# Shaping a minibinder against an acyl carrier protein

A serine at the start of a helix marks out the site on this target, an acyl carrier protein from Actinomycetes. In such proteins, this serine carries the phosphopantetheine arm that holds acyl chains.

Target sequence: MSETTAAPSKEDVVEMISGYRAQVSKADTEDLDSLELAWLLHQAEQRYGVELDLDDADLSRMHTVAGAAQVLADLVGGRGDG

Starting binder, a 94-residue minibinder: PSKKELKKIKEYMPKLRMRLIKIAARRHGLEWPPEYTLENFSSREGALKIVDKFIKKAKNERALKDLKSVRKFIAAEGEPGSIASLFLFAFLNQ

Here is the predicted structure of the unmutated complex.
């Protein structure tokens, strides 16, 4: 039995926004706009069962898929060892 | 939409408007005034006024494009097939 919560990966982020991007006919790009970020945060809150309280430093790292994945990993994965 | 769904929409949309504008402003280094509360976003027109203030303060082309994208989202609320309808559909089916 694992004591750690599985951290979101870049692939998980891409998956969470893929439905939105398909609906708006947007190619997969590394850059995230604010609509994609808001969609991502909603999906992440539902999927991981958390409420995300992002500060300015977190948000400034979330201009890219990789940055968003790292921030989510810090917030979700860092809560697993309590 | 049913009466129950209309009530959920009325409660959800101010939160979505505020979240979108706040994300766009803060991720691009624009300060969020403490006087902007959920009440300021209770109407589409109120939210549009606020995003327009941030558009005037945008520091670079990336911020401007992003804020205009959020503005377009809010302006298109209630239109069938809009991005706002997509967010709302996802929320209502949770």
């Amino acid at each position: 039995m694992s004591e750690t919560t599985a951290a979101p990966s870049k692939e998980d982020v891409v998956e969470m926004i893929s439905g939105y991007r398909a609906q708006v006919s947007k190619a997969d790009t590394e850059d995230l706009d604010s609509l994609e970020l808001a969609w991502l945060l909603h999906q992440a809150e539902q999927r991981y069962g958390v409420e995300l309280d992002l500060d300015d430093a977190d948000l400034s790292r979330m201009h890219t898929v990789a940055g968003a994945a790292q921030v989510l990993a810090d917030l979700v994965g860092g809560r697993g060892d309590g | 939409p049913s009466k129950k769904e209309l009530k959920k929409i009325k409660e959800y949309m101010p939160k979505l408007r505020m979240r979108l504008i706040k994300i766009a402003a803060r991720r691009h280094g624009l300060e969020w005034p403490p006087e902007y509360t959920l009440e300021n976003f209770s109407s589409r027109e109120g939210a549009l006024k606020i995003v327009d203030k941030f558009i005037k303060k945008a520091k670079n082309e990336r911020a401007l494009k992003d804020l205009k994208s959020v503005r377009k989202f809010i302006a298109a609320e209630g239109e069938p097939g809009s991005i706002a309808s997509l967010f709302l559909f996802a929320f209502l089916n949770q």

Around that serine, Ser34, the target offers greasy and aromatic side chains (Tyr20, Leu35, Leu37, Ala38, Trp39) and acidic ones (Asp33, Glu45, Asp56). The binder faces them with helices 1, 4 and 5. Every structure and effect described here comes from computer modelling, not from measurement.

Each round makes replacements in the template, the best design so far, and is compared with it. From here on, target residues are marked as such, and all others belong to the binder.

## Round 1: p.Asp66Asn and p.Leu86Ala

What happens with an amide in helix 4 and an alanine in helix 5?

Prediction: The variant ranks far worse, and the template stays. Asp66 normally hydrogen-bonds to the side chain and backbone of target Ser34, while Leu86 rests against target Tyr20, Gln23 and Trp39. The variant cannot be placed reliably, so its contacts are unknown, and either replacement could be responsible.

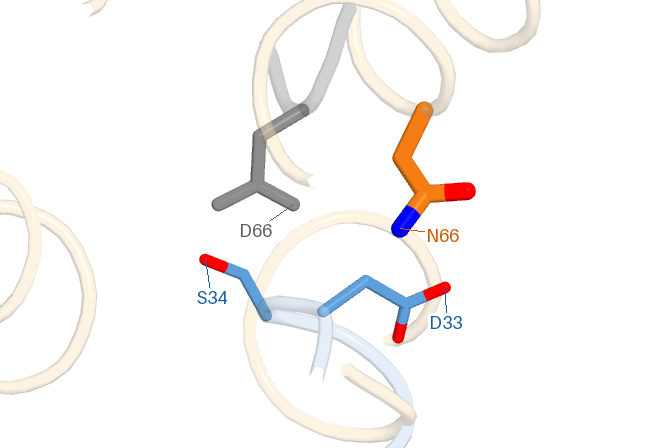
p.Asp66Asn overlaid on the template's pose, with the old side chain gray, the new one orange, and target Asp33 and Ser34 blue. Each close-up shows one of several predicted models, with close polar atoms joined by dashes; the description keeps to bonds found in a majority of the models.

## Round 2: p.Ala24Ser, p.Arg27Tyr and p.Phe87Trp

How do two hydroxyls in helix 1 and a larger ring in helix 5 fare?

Prediction: A weaker binder is expected. Ser24 gains a hydrogen bond to target Ser34. Tyr27 keeps arginine's bonds to the backbone of target Leu32 and Met62, but loses those to target Ser34 and His63. Trp87 gives up target Tyr20, and Leu86 leaves target Trp39. The losses seem to outweigh the gain.

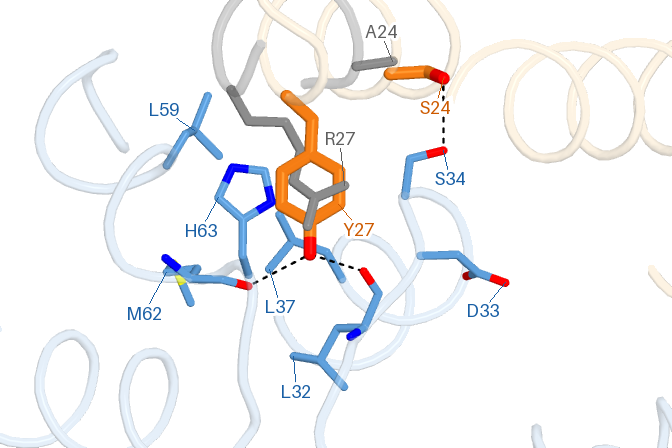
p.Arg27Tyr and p.Ala24Ser near target Leu32, Ser34, Met62 and His63.

## Round 3: p.Ala24Phe and p.Phe87His

What comes of adding a ring at 24 and exchanging the ring at 87?

Prediction: The pair is predicted to be severely damaging. Phe24, like alanine, only grazes target Ser34. His87 retains target Tyr20 and Trp39 but loses target Ala38. A smaller, polar ring may suit this greasy patch poorly, though the added bulk at 24 could also matter.

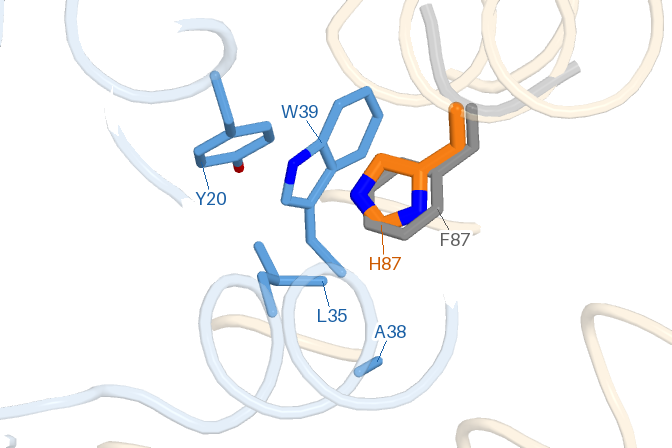
p.Phe87His beside target Tyr20, Ala38 and Trp39.

## Round 4: p.Ile23Met, p.Arg27Tyr and p.Ala90Pro

What about methionine and tyrosine in helix 1, with proline in helix 5?

Prediction: This design ranks far worse. Met23 trades target Ser34 for target Leu41. Tyr27 hydrogen-bonds only to the backbone of target Leu32. Pro90 loses alanine's contact with target Trp39, and Phe87 leaves target Tyr20. Proline lacks a backbone NH and may distort the helix.

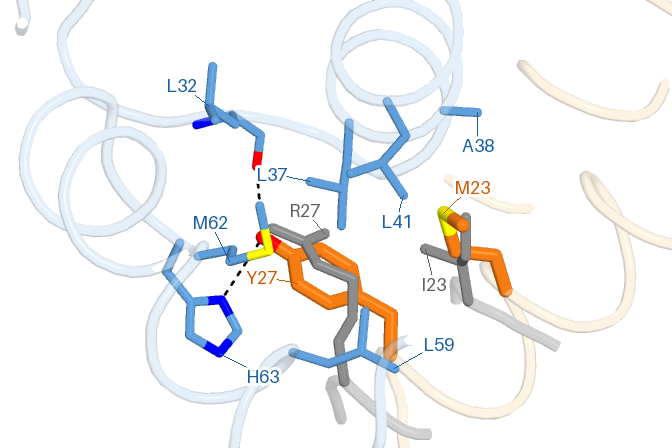
p.Arg27Tyr and p.Ile23Met among target Leu32, Leu37, Leu41 and His63.

## Round 5: p.Pro14Ala, p.Asp66Glu and p.Ile83Asn

What follows from alanine at 14, a longer acid at 66 and an amide at 83?

Prediction: The set is predicted to be tolerated, ranking about level with the template, which stays. Position 14 has no lasting target contact either way. Glu66 still bonds to target Ser34, though no longer to its backbone, and loses the close like-charge approach to target Asp33. Asn83 only brushes target Tyr20 and Val24, where isoleucine packed. Arg62 gains a bond to the backbone of target Leu32, so gains and losses may cancel.

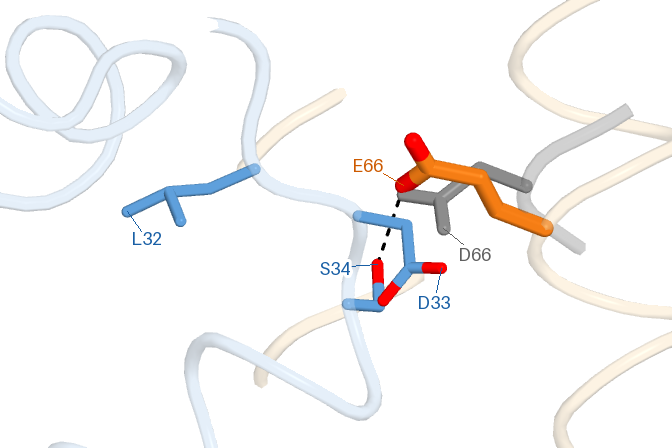
p.Asp66Glu beside target Leu32, Asp33 and Ser34.

## Round 6: p.Arg27Gln and p.Ser69Tyr

How does the design respond to glutamine in helix 1 and tyrosine in helix 4?

Prediction: A much weaker binder is expected. No dependable pose emerges. Glutamine is shorter than arginine and has fewer hydrogen-bond donors, so it may fail to bridge target Leu32, Ser34, Met62 and His63. Tyrosine also adds bulk where Ser69 only skimmed target Leu35.

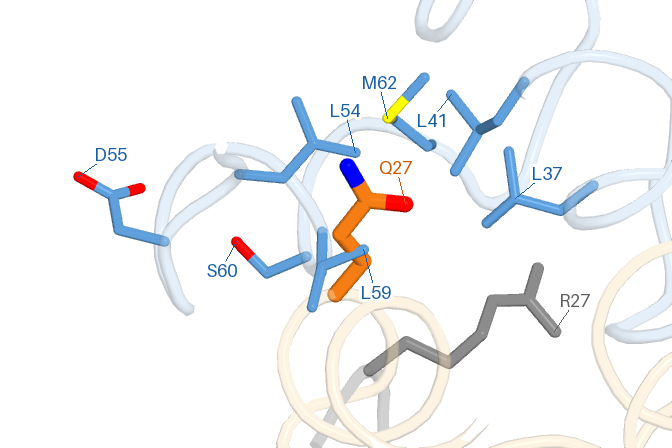
p.Arg27Gln overlaid on the template's pose, near target Leu37, Leu59 and Met62.

## Round 7: p.Ile83Pro and p.Leu86Ile

What do proline and isoleucine do together in helix 5?

Prediction: The variant ranks better and becomes the template. Pro83 keeps target Val24 but drops target Tyr20. Ile86 meets target Tyr20, Gln23 and Trp39, just as leucine did. These contacts do not explain the gain. Position 83 appears to lie near the helix's start, where proline is often comfortable, but neither replacement is tested alone.

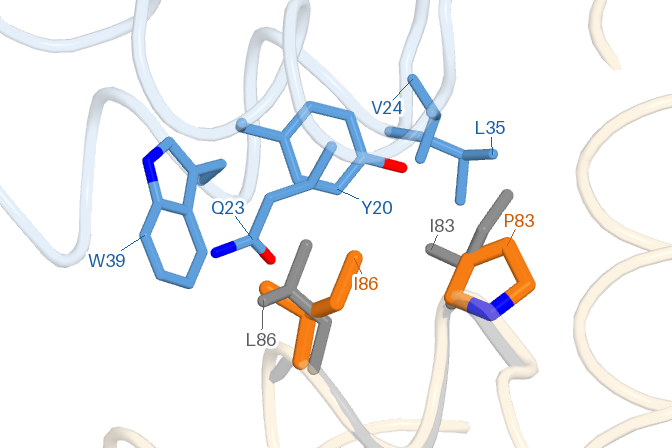
p.Leu86Ile and p.Ile83Pro against target Tyr20, Gln23, Val24 and Trp39.

## Round 8: p.Ser42Glu and p.Phe87His

How does histidine at 87 fare alongside an acid in helix 2?

Prediction: The combination is predicted to be damaging. Neither residue at 42 holds a target contact. His87 again loses target Ala38, and Gln94 loses a hydrogen bond to target Gln46. The repeat suggests that this patch prefers phenylalanine.

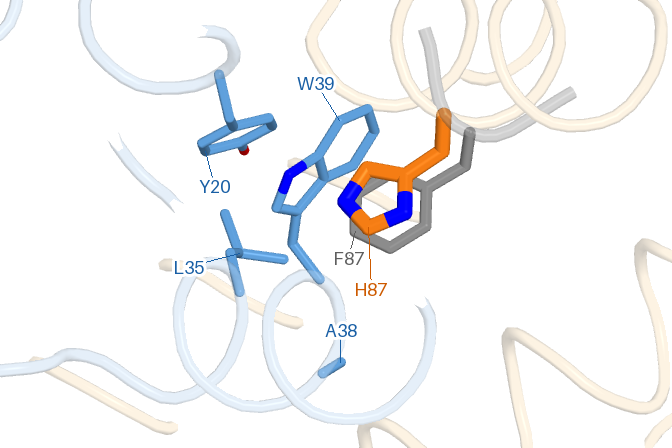
p.Phe87His with target Tyr20, Leu35, Ala38 and Trp39.

## Round 9: p.Ile23Leu and p.Phe73Ala

What results from leucine in helix 1 and alanine in helix 4?

Prediction: The ranking is essentially unchanged, and the template stays. Leu23 keeps target Leu37 and Ala38 and adds target Leu41 and Leu59. Ala73 still touches target Leu35, so the ring seems dispensable. Pro83 shifts from target Val24 to target Tyr20 and Leu35, while Phe87 leaves target Tyr20.

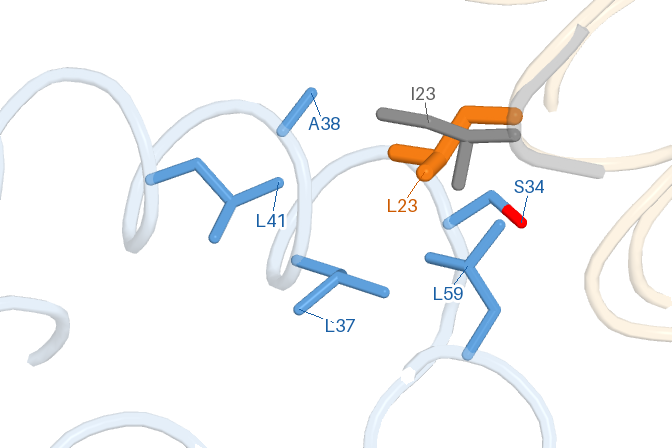
p.Ile23Leu among target Leu37, Ala38, Leu41 and Leu59.

## Round 10: p.Arg27Tyr, p.His28Thr and p.Arg62Lys

What if tyrosine at 27 comes with threonine next door and lysine in helix 4?

Prediction: The trio is predicted to be highly damaging. Tyr27 packs widely but again makes no hydrogen bond to target Ser34 or His63. Thr28 and Lys62 lose their predecessors' contacts with target His63. Packing apparently cannot substitute for the polar network around that histidine.

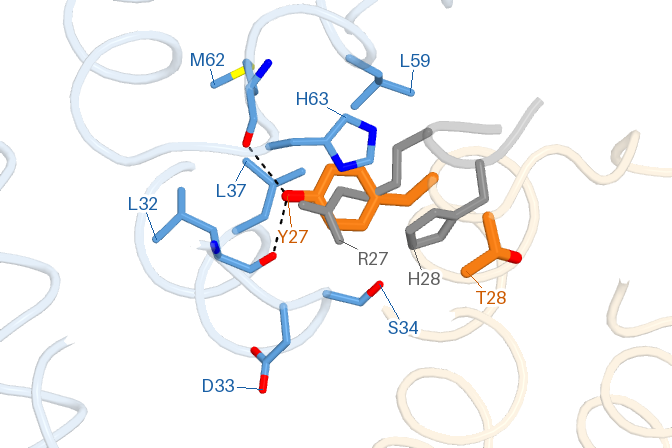
p.Arg27Tyr and p.His28Thr around target Ser34, Met62 and His63.

## Round 11: p.His28Asn, p.Ile86Val and p.Phe87Ile

How do smaller side chains at 28, 86 and 87 compare?

Prediction: They rank far worse. Asn28 hardly reaches target His63. Val86 keeps target Gln23 but loses target Tyr20 and Trp39, and Ile87 loses target Ala38. Although Phe91 picks up target His42, helix 5 probably covers the aromatic patch less well.

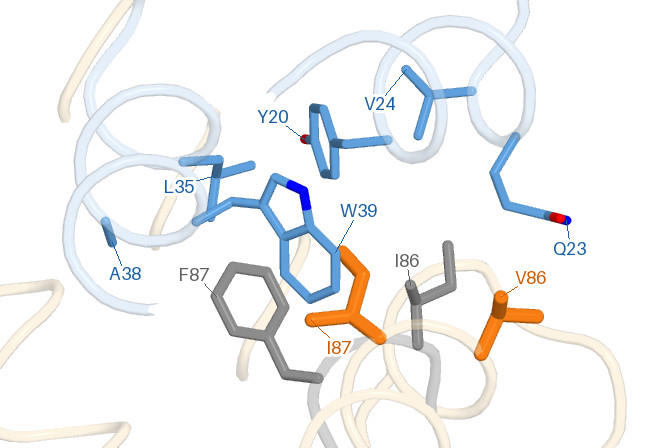
p.Phe87Ile and p.Ile86Val facing target Tyr20, Gln23, Ala38 and Trp39.

## Round 12: p.Asp66Arg, p.Val70Asn and p.Ile86Tyr

What is the effect of arginine and asparagine in helix 4, with tyrosine in helix 5?

Prediction: Binding is expected to be much weaker. The complex has no trustworthy arrangement. Arginine might seem a match for target Asp33, but it cannot accept hydrogen bonds from target Ser34 as aspartate does. Asn70 adds polarity where valine brushed target Leu35, and Tyr86 may crowd the target's rings. The causes cannot be separated.

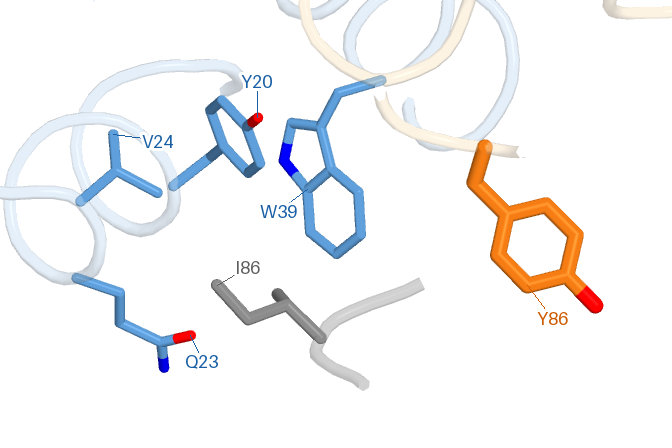
p.Ile86Tyr overlaid on the template's pose, beside target Tyr20, Gln23 and Trp39.

## Round 13: p.Arg26Gln and p.Phe87Ile

Where do glutamine in helix 1 and isoleucine in helix 5 leave the design?

Prediction: It ranks worse. Arg26 forms a salt bridge with target Asp56 and bonds to the backbone of target Leu54, whereas neutral Gln26 merely rests on target Asp56 and Leu59. Ile87 again misses target Ala38, and Ile86 loses target Tyr20 and Trp39. Either replacement may contribute.

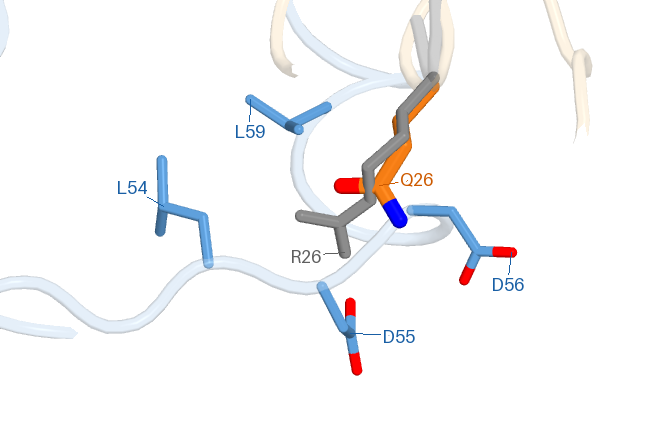
p.Arg26Gln near target Leu54, Asp56 and Leu59.

## Round 14: p.Ile23Pro and p.Ile86Val

What happens with proline in helix 1 and valine in helix 5?

Prediction: These replacements are predicted to be severely damaging. The binder's position becomes uncertain. Ile23 normally sits on target Leu37 and Ala38, and a proline within this helix may disturb nearby Arg26 and Arg27 too. Valine shortens a separate contact residue at the same time.

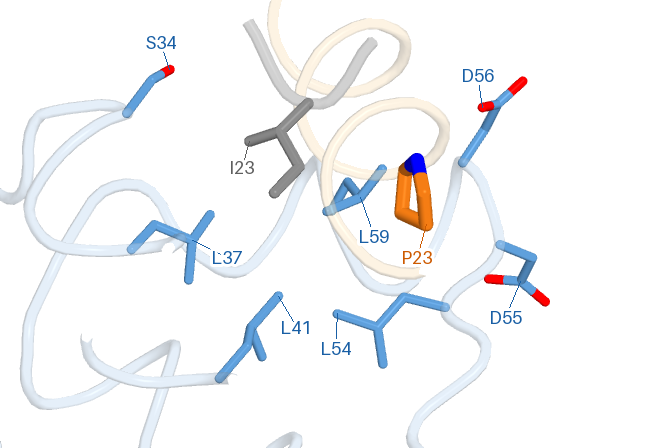
p.Ile23Pro overlaid on the template's pose, near target Ser34, Leu37 and Leu41.

## Round 15: p.Arg26Leu, p.Phe73Ile and p.Ile86Val

How do aliphatic replacements across helices 1, 4 and 5 perform?

Prediction: The variant is expected to be a weaker binder. Leu26 touches target Asp56 and Leu59 but can form neither the salt bridge nor the backbone bond. Ile73 keeps target Leu35, while Val86 again reaches only target Gln23. Positions 26 and 86 are the likelier causes.

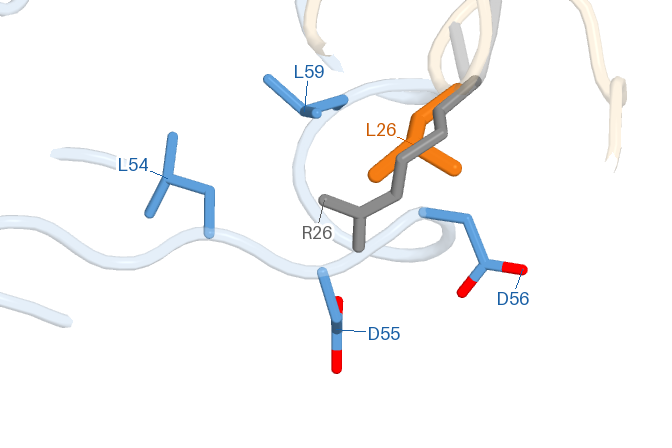
p.Arg26Leu beside target Leu54, Asp56 and Leu59.

## Round 16: p.Arg19Met, p.Phe73Val and p.Ile86Val

What about methionine in helix 1, with valines at 73 and 86?

Prediction: This set ranks worse. Uncharged Met19 forfeits the salt bridge with target Glu45 and only grazes target Ala38. Val73 keeps target Leu35. Val86 once more misses target Tyr20 and Trp39, suggesting that it is too short to reach them.

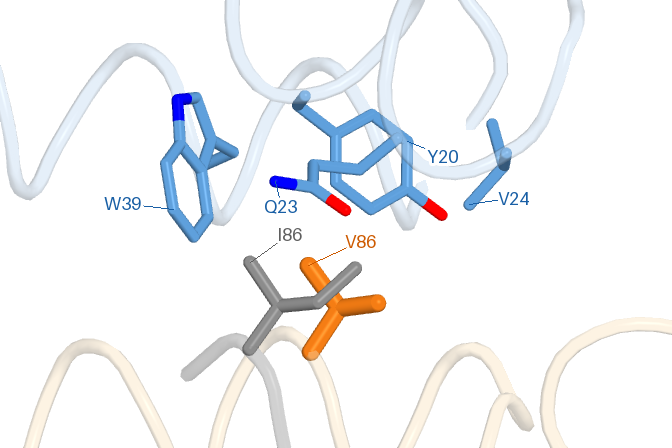
p.Ile86Val with target Tyr20, Gln23, Val24 and Trp39.

## Round 17: p.Phe73Ala, p.Ala84Met and p.Ser85Gln

What comes of alanine at 73 together with longer side chains in helix 5?

Prediction: The set is predicted to be advantageous and becomes the template. Ala73 keeps target Leu35, and Pro83 moves onto that leucine from target Val24, while Phe87 leaves target Tyr20. Positions 84 and 85 make no lasting target contact before or after. Similar shifts bring no gain in round 9, so contacts do not explain the result. Methionine and glutamine may steady the helix, but that is conjecture.

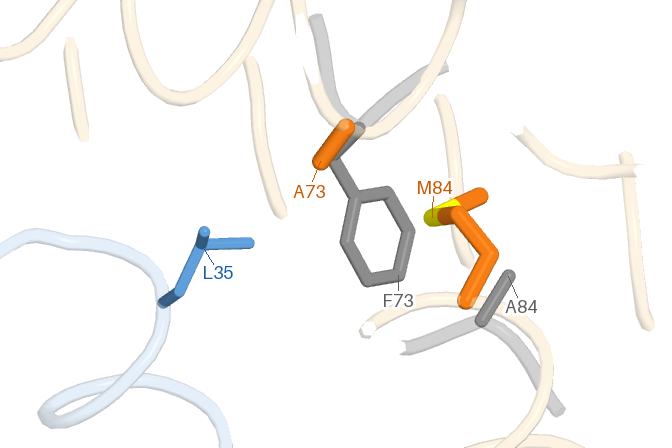
p.Phe73Ala and p.Ala84Met, shown with target Leu35.

## Round 18: p.Arg19Asn, p.Ala24Tyr and p.Arg26Val

How does helix 1 respond to asparagine, tyrosine and valine together?

Prediction: The design ranks far worse, and the template stays. Tyr24 gains packing on target Asp33 and Ser34 and a bond to the serine's backbone. However, Asn19 and Val26 give up the salt bridges to target Glu45 and Asp56, and Arg27 slips from target Leu37 and Leu59. The lost charge pairing plausibly outweighs the new contacts.

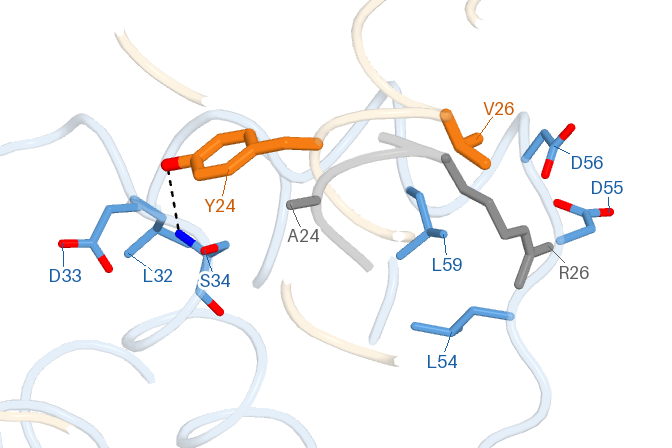
p.Arg26Val and p.Ala24Tyr near target Asp33, Ser34, Asp56 and Leu59.

## The final design

The best design overall comes from round 17, carrying p.Ile83Pro and p.Leu86Ile from round 7 along with p.Phe73Ala, p.Ala84Met and p.Ser85Gln. It ranks far better than the start, and its interface is modelled with confidence.

Final sequence: PSKKELKKIKEYMPKLRMRLIKIAARRHGLEWPPEYTLENFSSREGALKIVDKFIKKAKNERALKDLKSVRKAIAAEGEPGSPMQIFLFAFLNQ

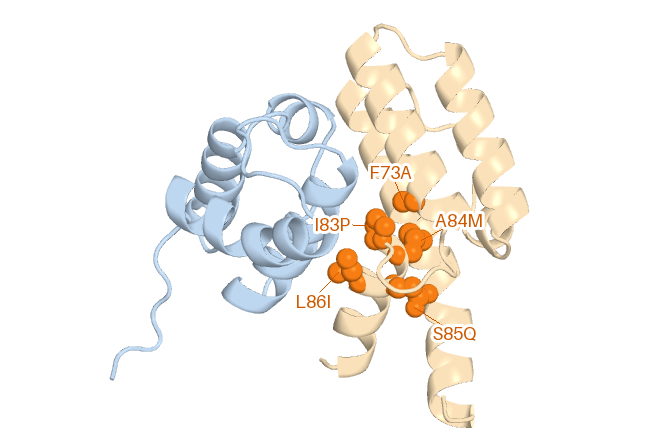
The final complex, with the target pale blue, the binder pale orange and side chains that differ from the start as orange spheres.

## What this target wants

Because replacements always come in groups, each preference is an inference. The predictions favor arginines in helix 1: Arg19 for target Glu45, Arg26 for target Asp56, and Arg27 for hydrogen bonds to target Leu32, Ser34, Met62 and His63, with His28 alongside. They favor an acid at 66 to accept hydrogen bonds from target Ser34, despite neighboring target Asp33.

For the greasy surface, they favor Leu20 on target Leu35, and isoleucine or leucine at 23 on target Leu37 and Ala38. Target Tyr20 and Trp39 suit the combination of Pro83, Ile86, Phe87 and Ala90, while alanine suffices at 73.

The predictions disfavor removing those arginines or the acid, shortening 86 to valine, replacing Phe87, placing a ring at 24, and putting proline at 23 or 90.